# Computational notebook: a minibinder against the tail terminator protein

Target, tail terminator: MSDLLDEDAPDAEDFVICAMASVMACSGEKFSGDEWPFCIVQRVAGADLPDEGIDYPVVQLDFYAPGIQAAKAAANEGHRRMMYLARNLVDINMSDGSIANADYVKTFQKAVKLPYADDLIRRYSARYELGLSYVAV

Starting design, a 90-residue minibinder: DRELHPRARRLVIDSLAQLAAQGVSLDEFGRRLDRVVSGETTGEEFVRDYAARFFPQAVLDQFRELLAADPGMVSRLATKFIRRYNAKHQ

The two are predicted to dock like this:
Amino acid sequence: MSDLLDEDAPDAEDFVICAMASVMACSGEKFSGDEWPFCIVQRVAGADLPDEGIDYPVVQLDFYAPGIQAAKAAANEGHRRMMYLARNLVDINMSDGSIANADYVKTFQKAVKLPYADDLIRRYSARYELGLSYVAV
Amino acid sequence: DRELHPRARRLVIDSLAQLAAQGVSLDEFGRRLDRVVSGETTGEEFVRDYAARFFPQAVLDQFRELLAADPGMVSRLATKFIRRYNAKHQ
Repeated sequence: MSDLLDEDAPDAEDFVICAMASVMACSGEKFSGDEWPFCIVQRVAGADLPDEGIDYPVVQLDFYAPGIQAAKAAANEGHRRMMYLARNLVDINMSDGSIANADYVKTFQKAVKLPYADDLIRRYSARYELGLSYVAV
Repeated sequence: DRELHPRARRLVIDSLAQLAAQGVSLDEFGRRLDRVVSGETTGEEFVRDYAARFFPQAVLDQFRELLAADPGMVSRLATKFIRRYNAKHQ
């Protein structure tokens, strides 16, 4: 197939945000307001291989909630969702109206508690590597 | 496994392109892989009873290795690229 013209890797952050929307509030930036649990998604690393038509991003998911138990529970729920994507071919409706799926999802780092300067809110951070084949634009 | 995925992806893409060029059913390829995932057949049965009809020994050895390591990954890749092929050729 001629896959090189007018194809891009799906936006990894948007992909994960849209995939997580069914289980918790999730975005690339913190929401204003008090909705908990909350997940922030950031691309932090990864190899883009345009000649092979695939992007291998590493995304970080930060889970915030009041108290350690709630933050851990959010991280566990996020992990279950990511492993569902790993085990199934799941079509995600992206924010631009396109449809994407991940060829590959692997846990890079299960959630660990990270420092957060707040009296009540706790942060758990996890990393996942995805394989996202390029799609037509 | 990051090392296995690119190999499996290339194998599946190339295999589907060859089967399509020969007029061989892509849906049957996918269905046979689904049987490996479900446990109805083994990866060796897939190779011996199906893939050997179409592919040289070097390709069969790759299928053996990858289906032993992660048959689910191979099957999901096949499903994905069969869908892409079918969507382009309607």

The structures and outcomes below were all computed; nothing here was measured at the bench.

## 1. R76F

The first variant changed R76, on the binder's helix 5. This arginine hydrogen-bonded to the backbone of the target's A86 and R87 and lay against R87 and N88. The variant was predicted to outperform the starting design, so F76 was carried forward. The new ring rested on the target's N88, L89 and D103. A likely reason is that a nonpolar side chain suits L89, which the arginine had not touched.

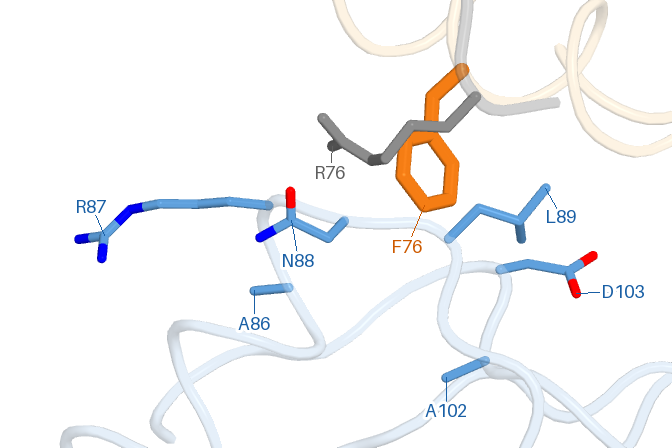
Close-up of R76F, with the old side chain in gray, the new one in orange and target residues including R87, N88, L89 and D103 in blue. The close-ups each come from a single predicted structure, whose polar contacts are dashed; the description keeps to bonds found in a majority of the models.

## 2. R9Y

R9, on helix 1, sat in a polar part of the site. It hydrogen-bonded to S133 and to the backbone of E52 and G53, formed a salt bridge with D103, and covered I54. With tyrosine there, the binder's engagement with the target was predicted to be impaired, and R9 was kept. Y9 still met I54, but otherwise turned to S133 and Y134, and the whole pose shifted. Tyrosine has no positive charge to offer D103, which probably mattered.

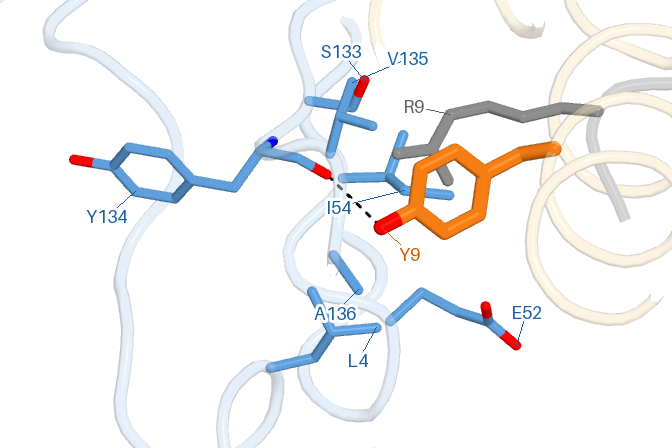
Close-up of R9Y, with target residues including E52, I54, S133 and Y134.

## 3. R48E

R48, on helix 3, had no steady contact with the target, so this change reversed a charge away from the interface. Predicted affinity was higher with E48, which joined the best design so far. The glutamate touched nothing on the target either, and the only recorded shift was the loss of a contact between the binder's H89 and the target's D3. The contacts do not explain the gain.

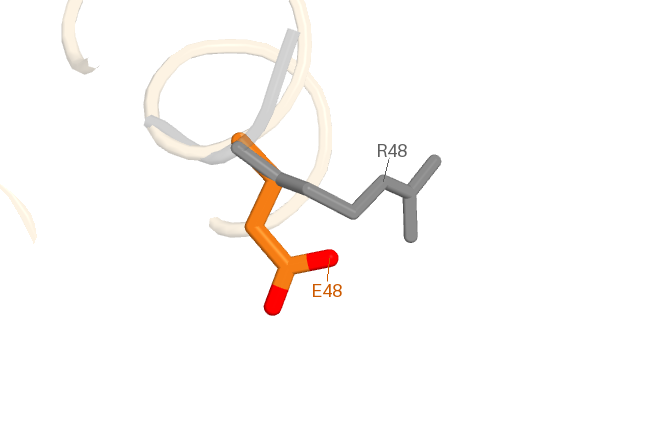
Close-up of R48E, where no target residue is close enough to be drawn.

## 4. I13V

I13, on helix 1, rested against L4 near the target's N-terminus. Valine is also nonpolar but slightly smaller. This variant was predicted to underperform the best design so far by a wide margin, and I13 stayed. V13 no longer reached L4, and nearby contacts with the target's M1 and D3 went too. The smaller side chain may explain the lost contact, but one contact at the edge seems too little to account for so large a drop.

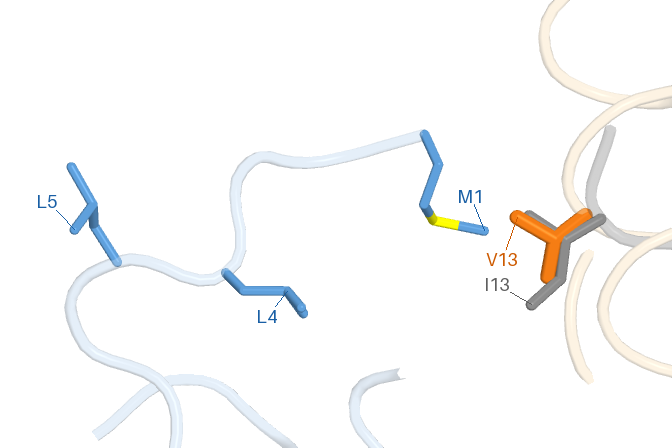
Close-up of I13V, with target residues M1, L4 and L5.

## 5. R2Y and K88I

Two changes were made together. R2, on helix 1, formed a salt bridge with E129 and lay over Y56; K88, on helix 5, paired with D6 and touched D3. With both replaced, engagement with the target was predicted to be severely impaired, and neither change was kept. The model gave no reliable placement for the new side chains, so there are no new contacts to read. Both changes removed a positive charge that had faced an acidic residue, a plausible cause, but this variant cannot divide the blame.

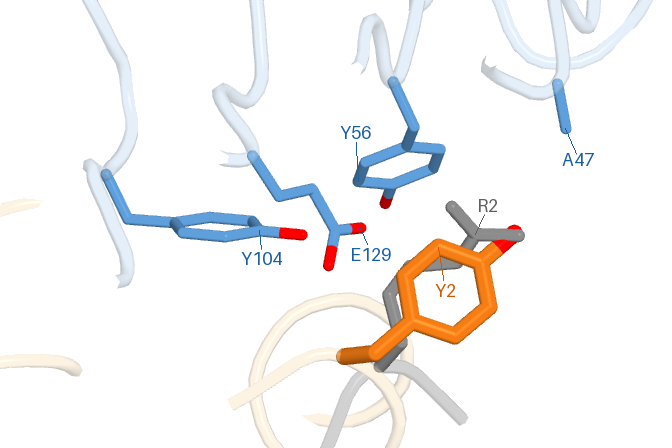
Close-up of R2Y, with target residues A47, Y56, Y104 and E129.

## 6. F76R

This variant returned position 76 to arginine, now alongside E48. F76 was in contact with the target's R87, N88, L89 and D103. Predicted affinity was far lower, and F76 remained. R76 kept only R87 and N88, without the backbone hydrogen bonds seen in the starting design. Losing the nonpolar contact with L89 while placing a positive charge beside R87 is a reasonable explanation.

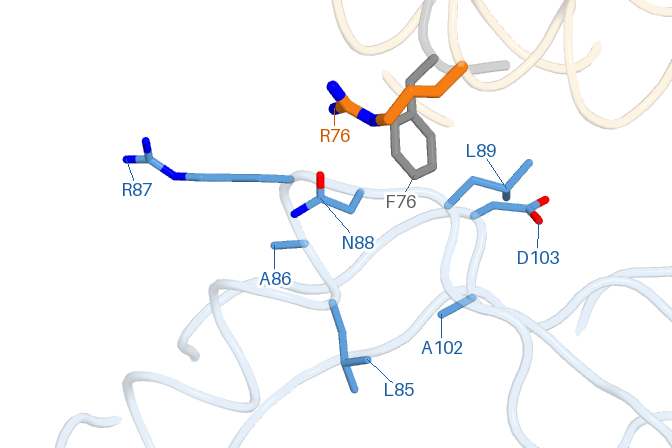
Close-up of F76R, with target residues including R87, N88, L89 and D103.

## 7. R2L

Here position 2 was changed alone. R2 again offered its salt bridge to E129 and its contact with Y56. The leucine variant was predicted to underperform the best design so far, and R2 was retained. L2 still covered Y56 but had lost E129 altogether. Leucine can supply nonpolar contact but no charge, so the missing partner for E129 is the likely cost.

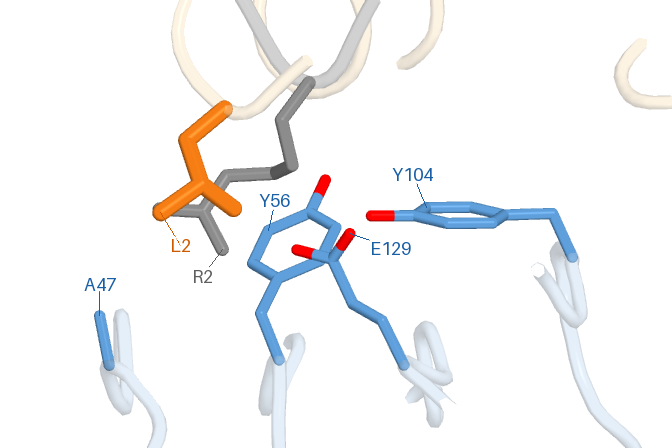
Close-up of R2L, with target residues A47, Y56, Y104 and E129.

## 8. R83Y

R83, on helix 5, formed a salt bridge with D91, hydrogen-bonded to the backbone of L89 and lay against that leucine. With tyrosine in its place, engagement with the target was predicted to be greatly impaired, and the change was dropped. The new side chain could not be placed with confidence, so its contacts are unknown. What is certain is that tyrosine cannot replace arginine's positive charge opposite D91, which may be the cause.

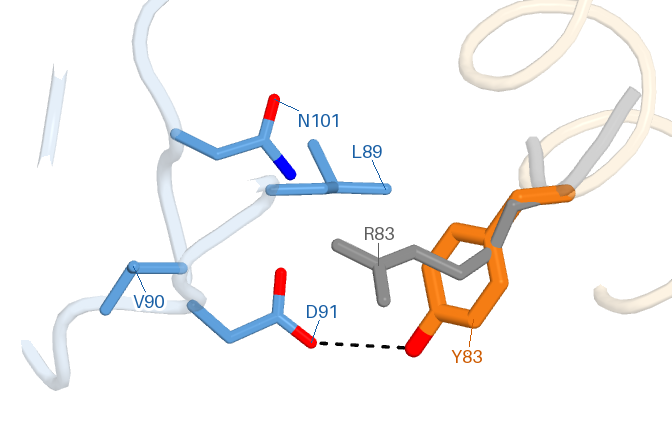
Close-up of R83Y, with target residues L89, V90, D91 and N101.

## 9. P6L

P6, near the start of helix 1, touched the target's L49 and Y56. Predicted affinity was higher with leucine, and L6 was carried forward. L6 lay against E52 instead, and the binder's R10 now met E52 as well. The contacts of I13, A17 and K88 with the target's N-terminal segment disappeared, so those were evidently not essential to a good prediction. Contacts moved more than they grew, and they do not clearly explain the gain.

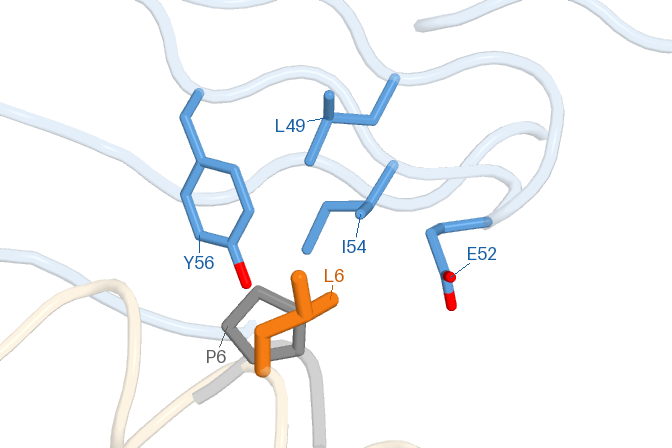
Close-up of P6L, with target residues L49, E52, I54 and Y56.

## 10. R9K

This variant tested whether another positively charged residue could stand in for R9, with its hydrogen bonds to S133 and the backbone of E52 and G53, its salt bridge to D103 and its cover over I54. It was predicted to fall far short of the best design so far, and R9 stayed. K9 kept the hydrogen bonds but lost both D103 and I54. Charge alone was apparently not enough; arginine's larger side chain seems to serve more of this site at once.

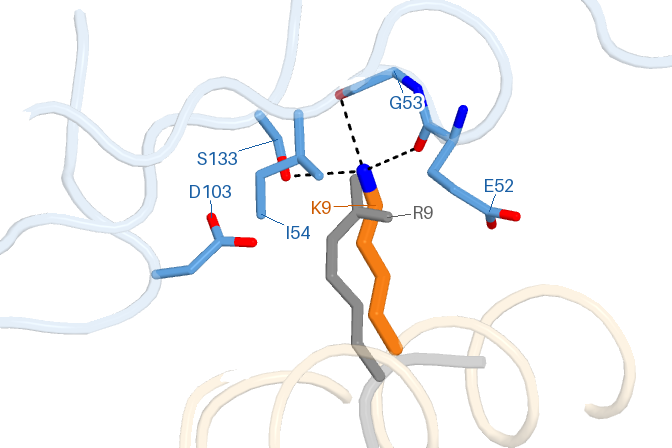
Close-up of R9K, with target residues E52, G53, I54, D103 and S133.

## 11. F81D

F81, on helix 5, only grazed the target's D103 and S133. Aspartate swaps its nonpolar ring for a negative charge. With D81, engagement with the target was predicted to be profoundly impaired, and F81 was kept. D81 made no steady contact. A second negative charge near D103 is likely unfavorable, although the original contact was so slight that the interface may not tell the whole story.

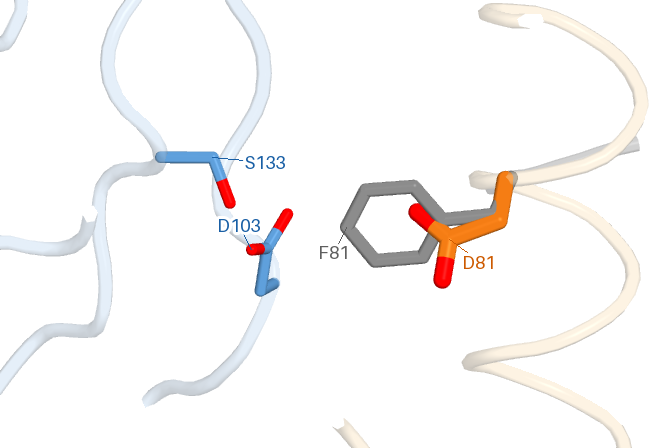
Close-up of F81D, with target residues D103 and S133.

## 12. F76H

Position 76 was changed again, this time to a smaller, more polar ring. F76 had lain across R87, N88, L89 and D103. Predicted affinity was lower with histidine, and F76 stayed. H76 made only glancing contact with A86, N88 and L89. Its neighbors L77, T79 and K80 gained contacts, but evidently not enough to compensate. The weaker nonpolar contact with L89 is the likely reason.

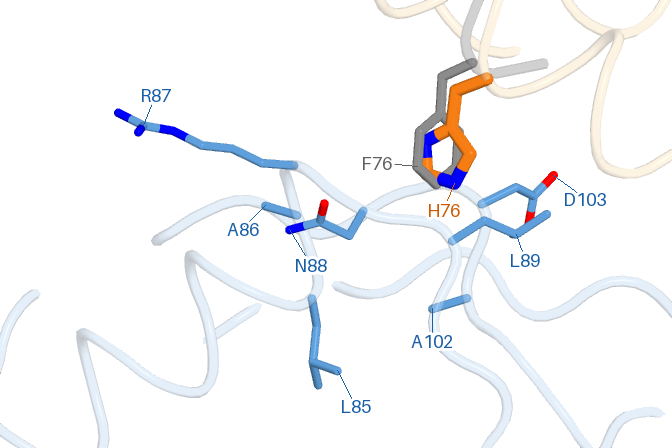
Close-up of F76H, with target residues including A86, R87, N88, L89 and D103.

## 13. D1P

D1, in the loop before helix 1, came just within reach of the target's Y104 and K106. The proline variant was predicted to underperform the best design so far, and D1 remained. P1 kept a marginal contact with Y104 and lost K106. Removing a negative charge near that lysine may have hurt, though so faint a contact makes this tentative.

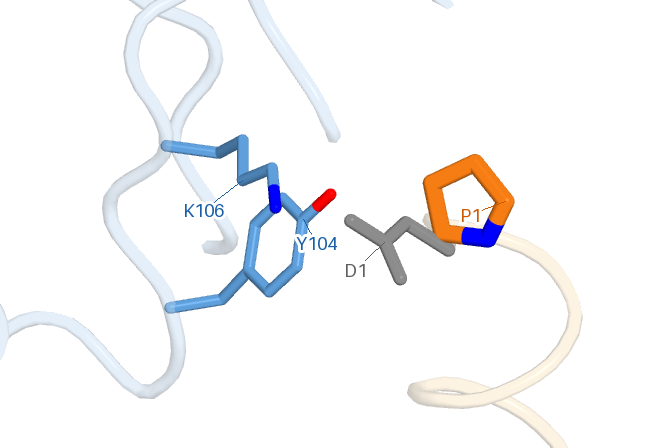
Close-up of D1P, with target residues Y104 and K106.

## 14. F76R

The change from variant 6 was repeated, now with L6 in the background. F76 still touched R87, N88, L89 and D103. This time engagement with the target was predicted to be about the same, and F76 was retained. R76 hydrogen-bonded to the backbone of A86 and lay along R87 and N88. That hydrogen bond, absent in variant 6, may have offset the lost contact with L89. The cost of arginine here evidently depends on the rest of the design.

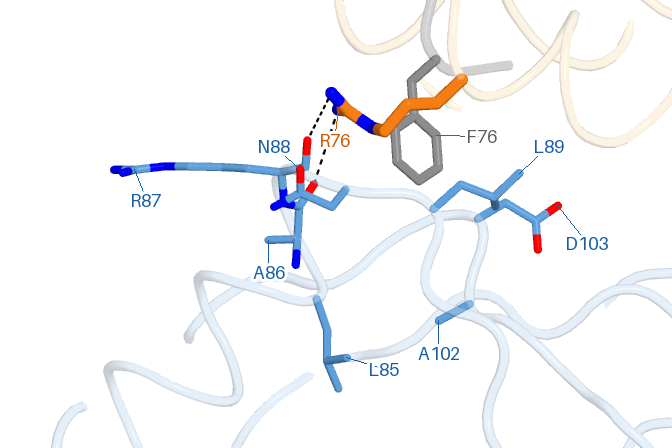
Close-up of F76R in the later background, with target residues including A86, R87, N88 and L89.

## 15. R83V

R83 again paired with D91 and rested on L89. Valine is smaller and uncharged. Predicted affinity was lower, and R83 was kept. V83 made no steady contact with the target. As with tyrosine, the positive charge facing D91 was gone, and that is the probable reason.

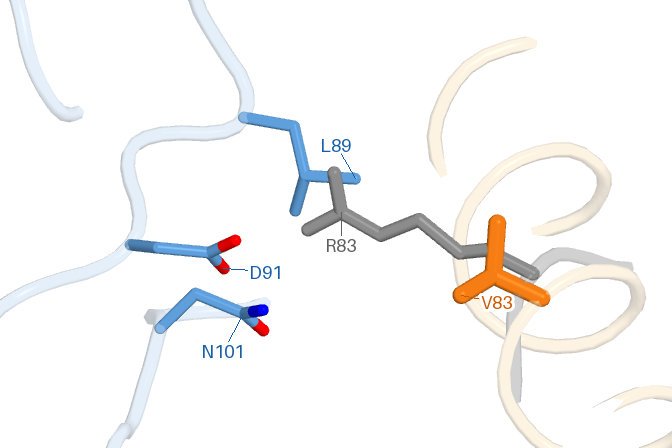
Close-up of R83V, with target residues L89, D91 and N101.

## 16. H5F

H5, on helix 1, hydrogen-bonded to Y56 and to the backbone of D103 while lying against Y56, D103 and Y104. The phenylalanine variant was predicted to do far worse than the best design so far, and H5 stayed. F5 kept all three neighbors and added I54, but made no hydrogen bonds. Since nonpolar contact was preserved, the missing polar contacts are the likely cause.

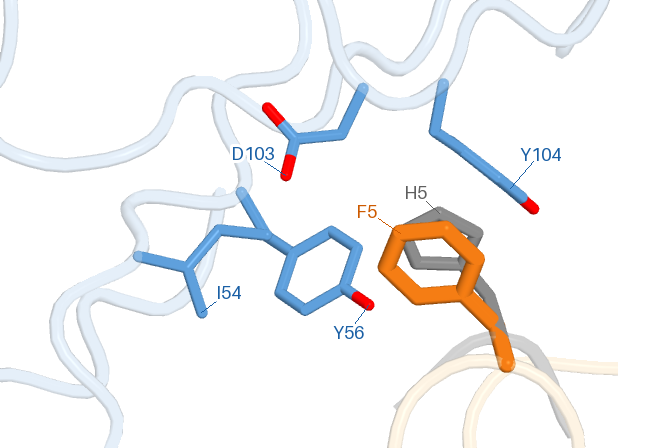
Close-up of H5F, with target residues I54, Y56, D103 and Y104.

## 17. F76I and R84E

Two helix 5 changes were made together. F76 covered R87, N88, L89 and D103; R84 formed a salt bridge with E7 and hydrogen-bonded to the backbone of Y134. With both changes, engagement with the target was predicted to be enhanced, and both were carried forward. I76 kept R87, N88 and L89, while E84 made no steady contact. Isoleucine preserves the nonpolar contact with L89, but the two changes were never separated, so neither can claim the gain.

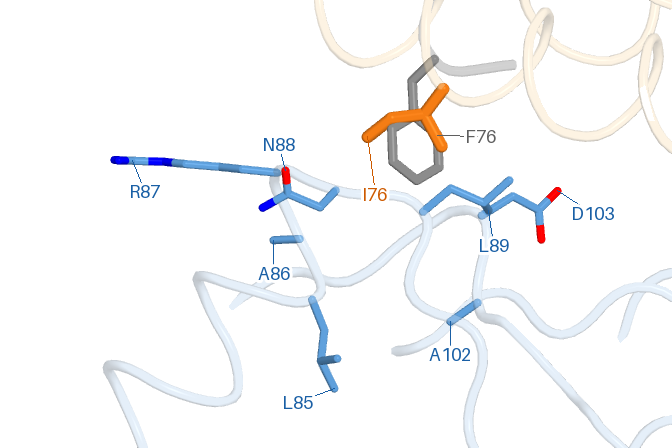
Close-up of F76I, with target residues including R87, N88, L89 and D103.

## The final design

The last variant was the best overall, and was predicted to be far better than the starting design. It carries P6L, R48E, R76I and R84E.

Final design: DRELHLRARRLVIDSLAQLAAQGVSLDEFGRRLDRVVSGETTGEEFVEDYAARFFPQAVLDQFRELLAADPGMVSILATKFIREYNAKHQ

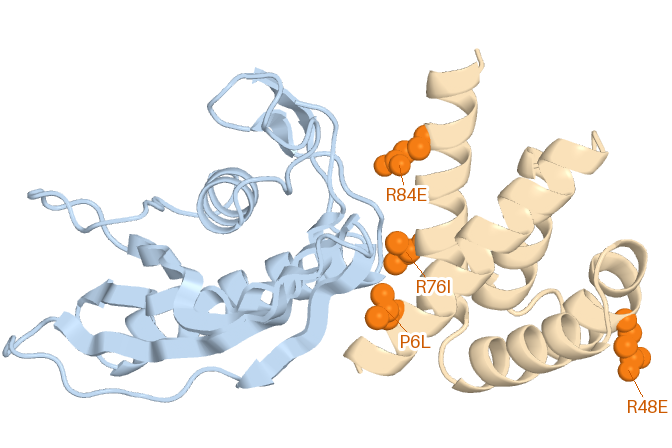
The whole final complex, with the target in pale blue, the binder in pale orange and the side chains that differ from the start as orange spheres.

## What this target wants from a binder

The predictions favor a helix 1 that brings charge and hydrogen bonds to the target's strands. Position 9 wants arginine: neither tyrosine nor lysine reproduced its combined reach to E52, G53, I54, D103 and S133. Position 2 also favors arginine, opposite E129, and position 5 a histidine that can hydrogen-bond as well as touch Y56 and Y104. Leucine was preferred to proline at position 6, for reasons the contacts leave open.

On helix 5, position 83 needs a positive charge facing D91. Position 76 generally favors a nonpolar side chain against L89; phenylalanine and isoleucine both appeared in improved designs, histidine did worse, and arginine's standing varied with the background. Isoleucine's own share remains untested.

The predictions advise against removing positive charges that face the target's acidic residues, trading H5's hydrogen bonds for purely nonpolar contact, or adding negative charge near D103. R48E helped without touching the target, a reminder that contacts alone do not explain every outcome.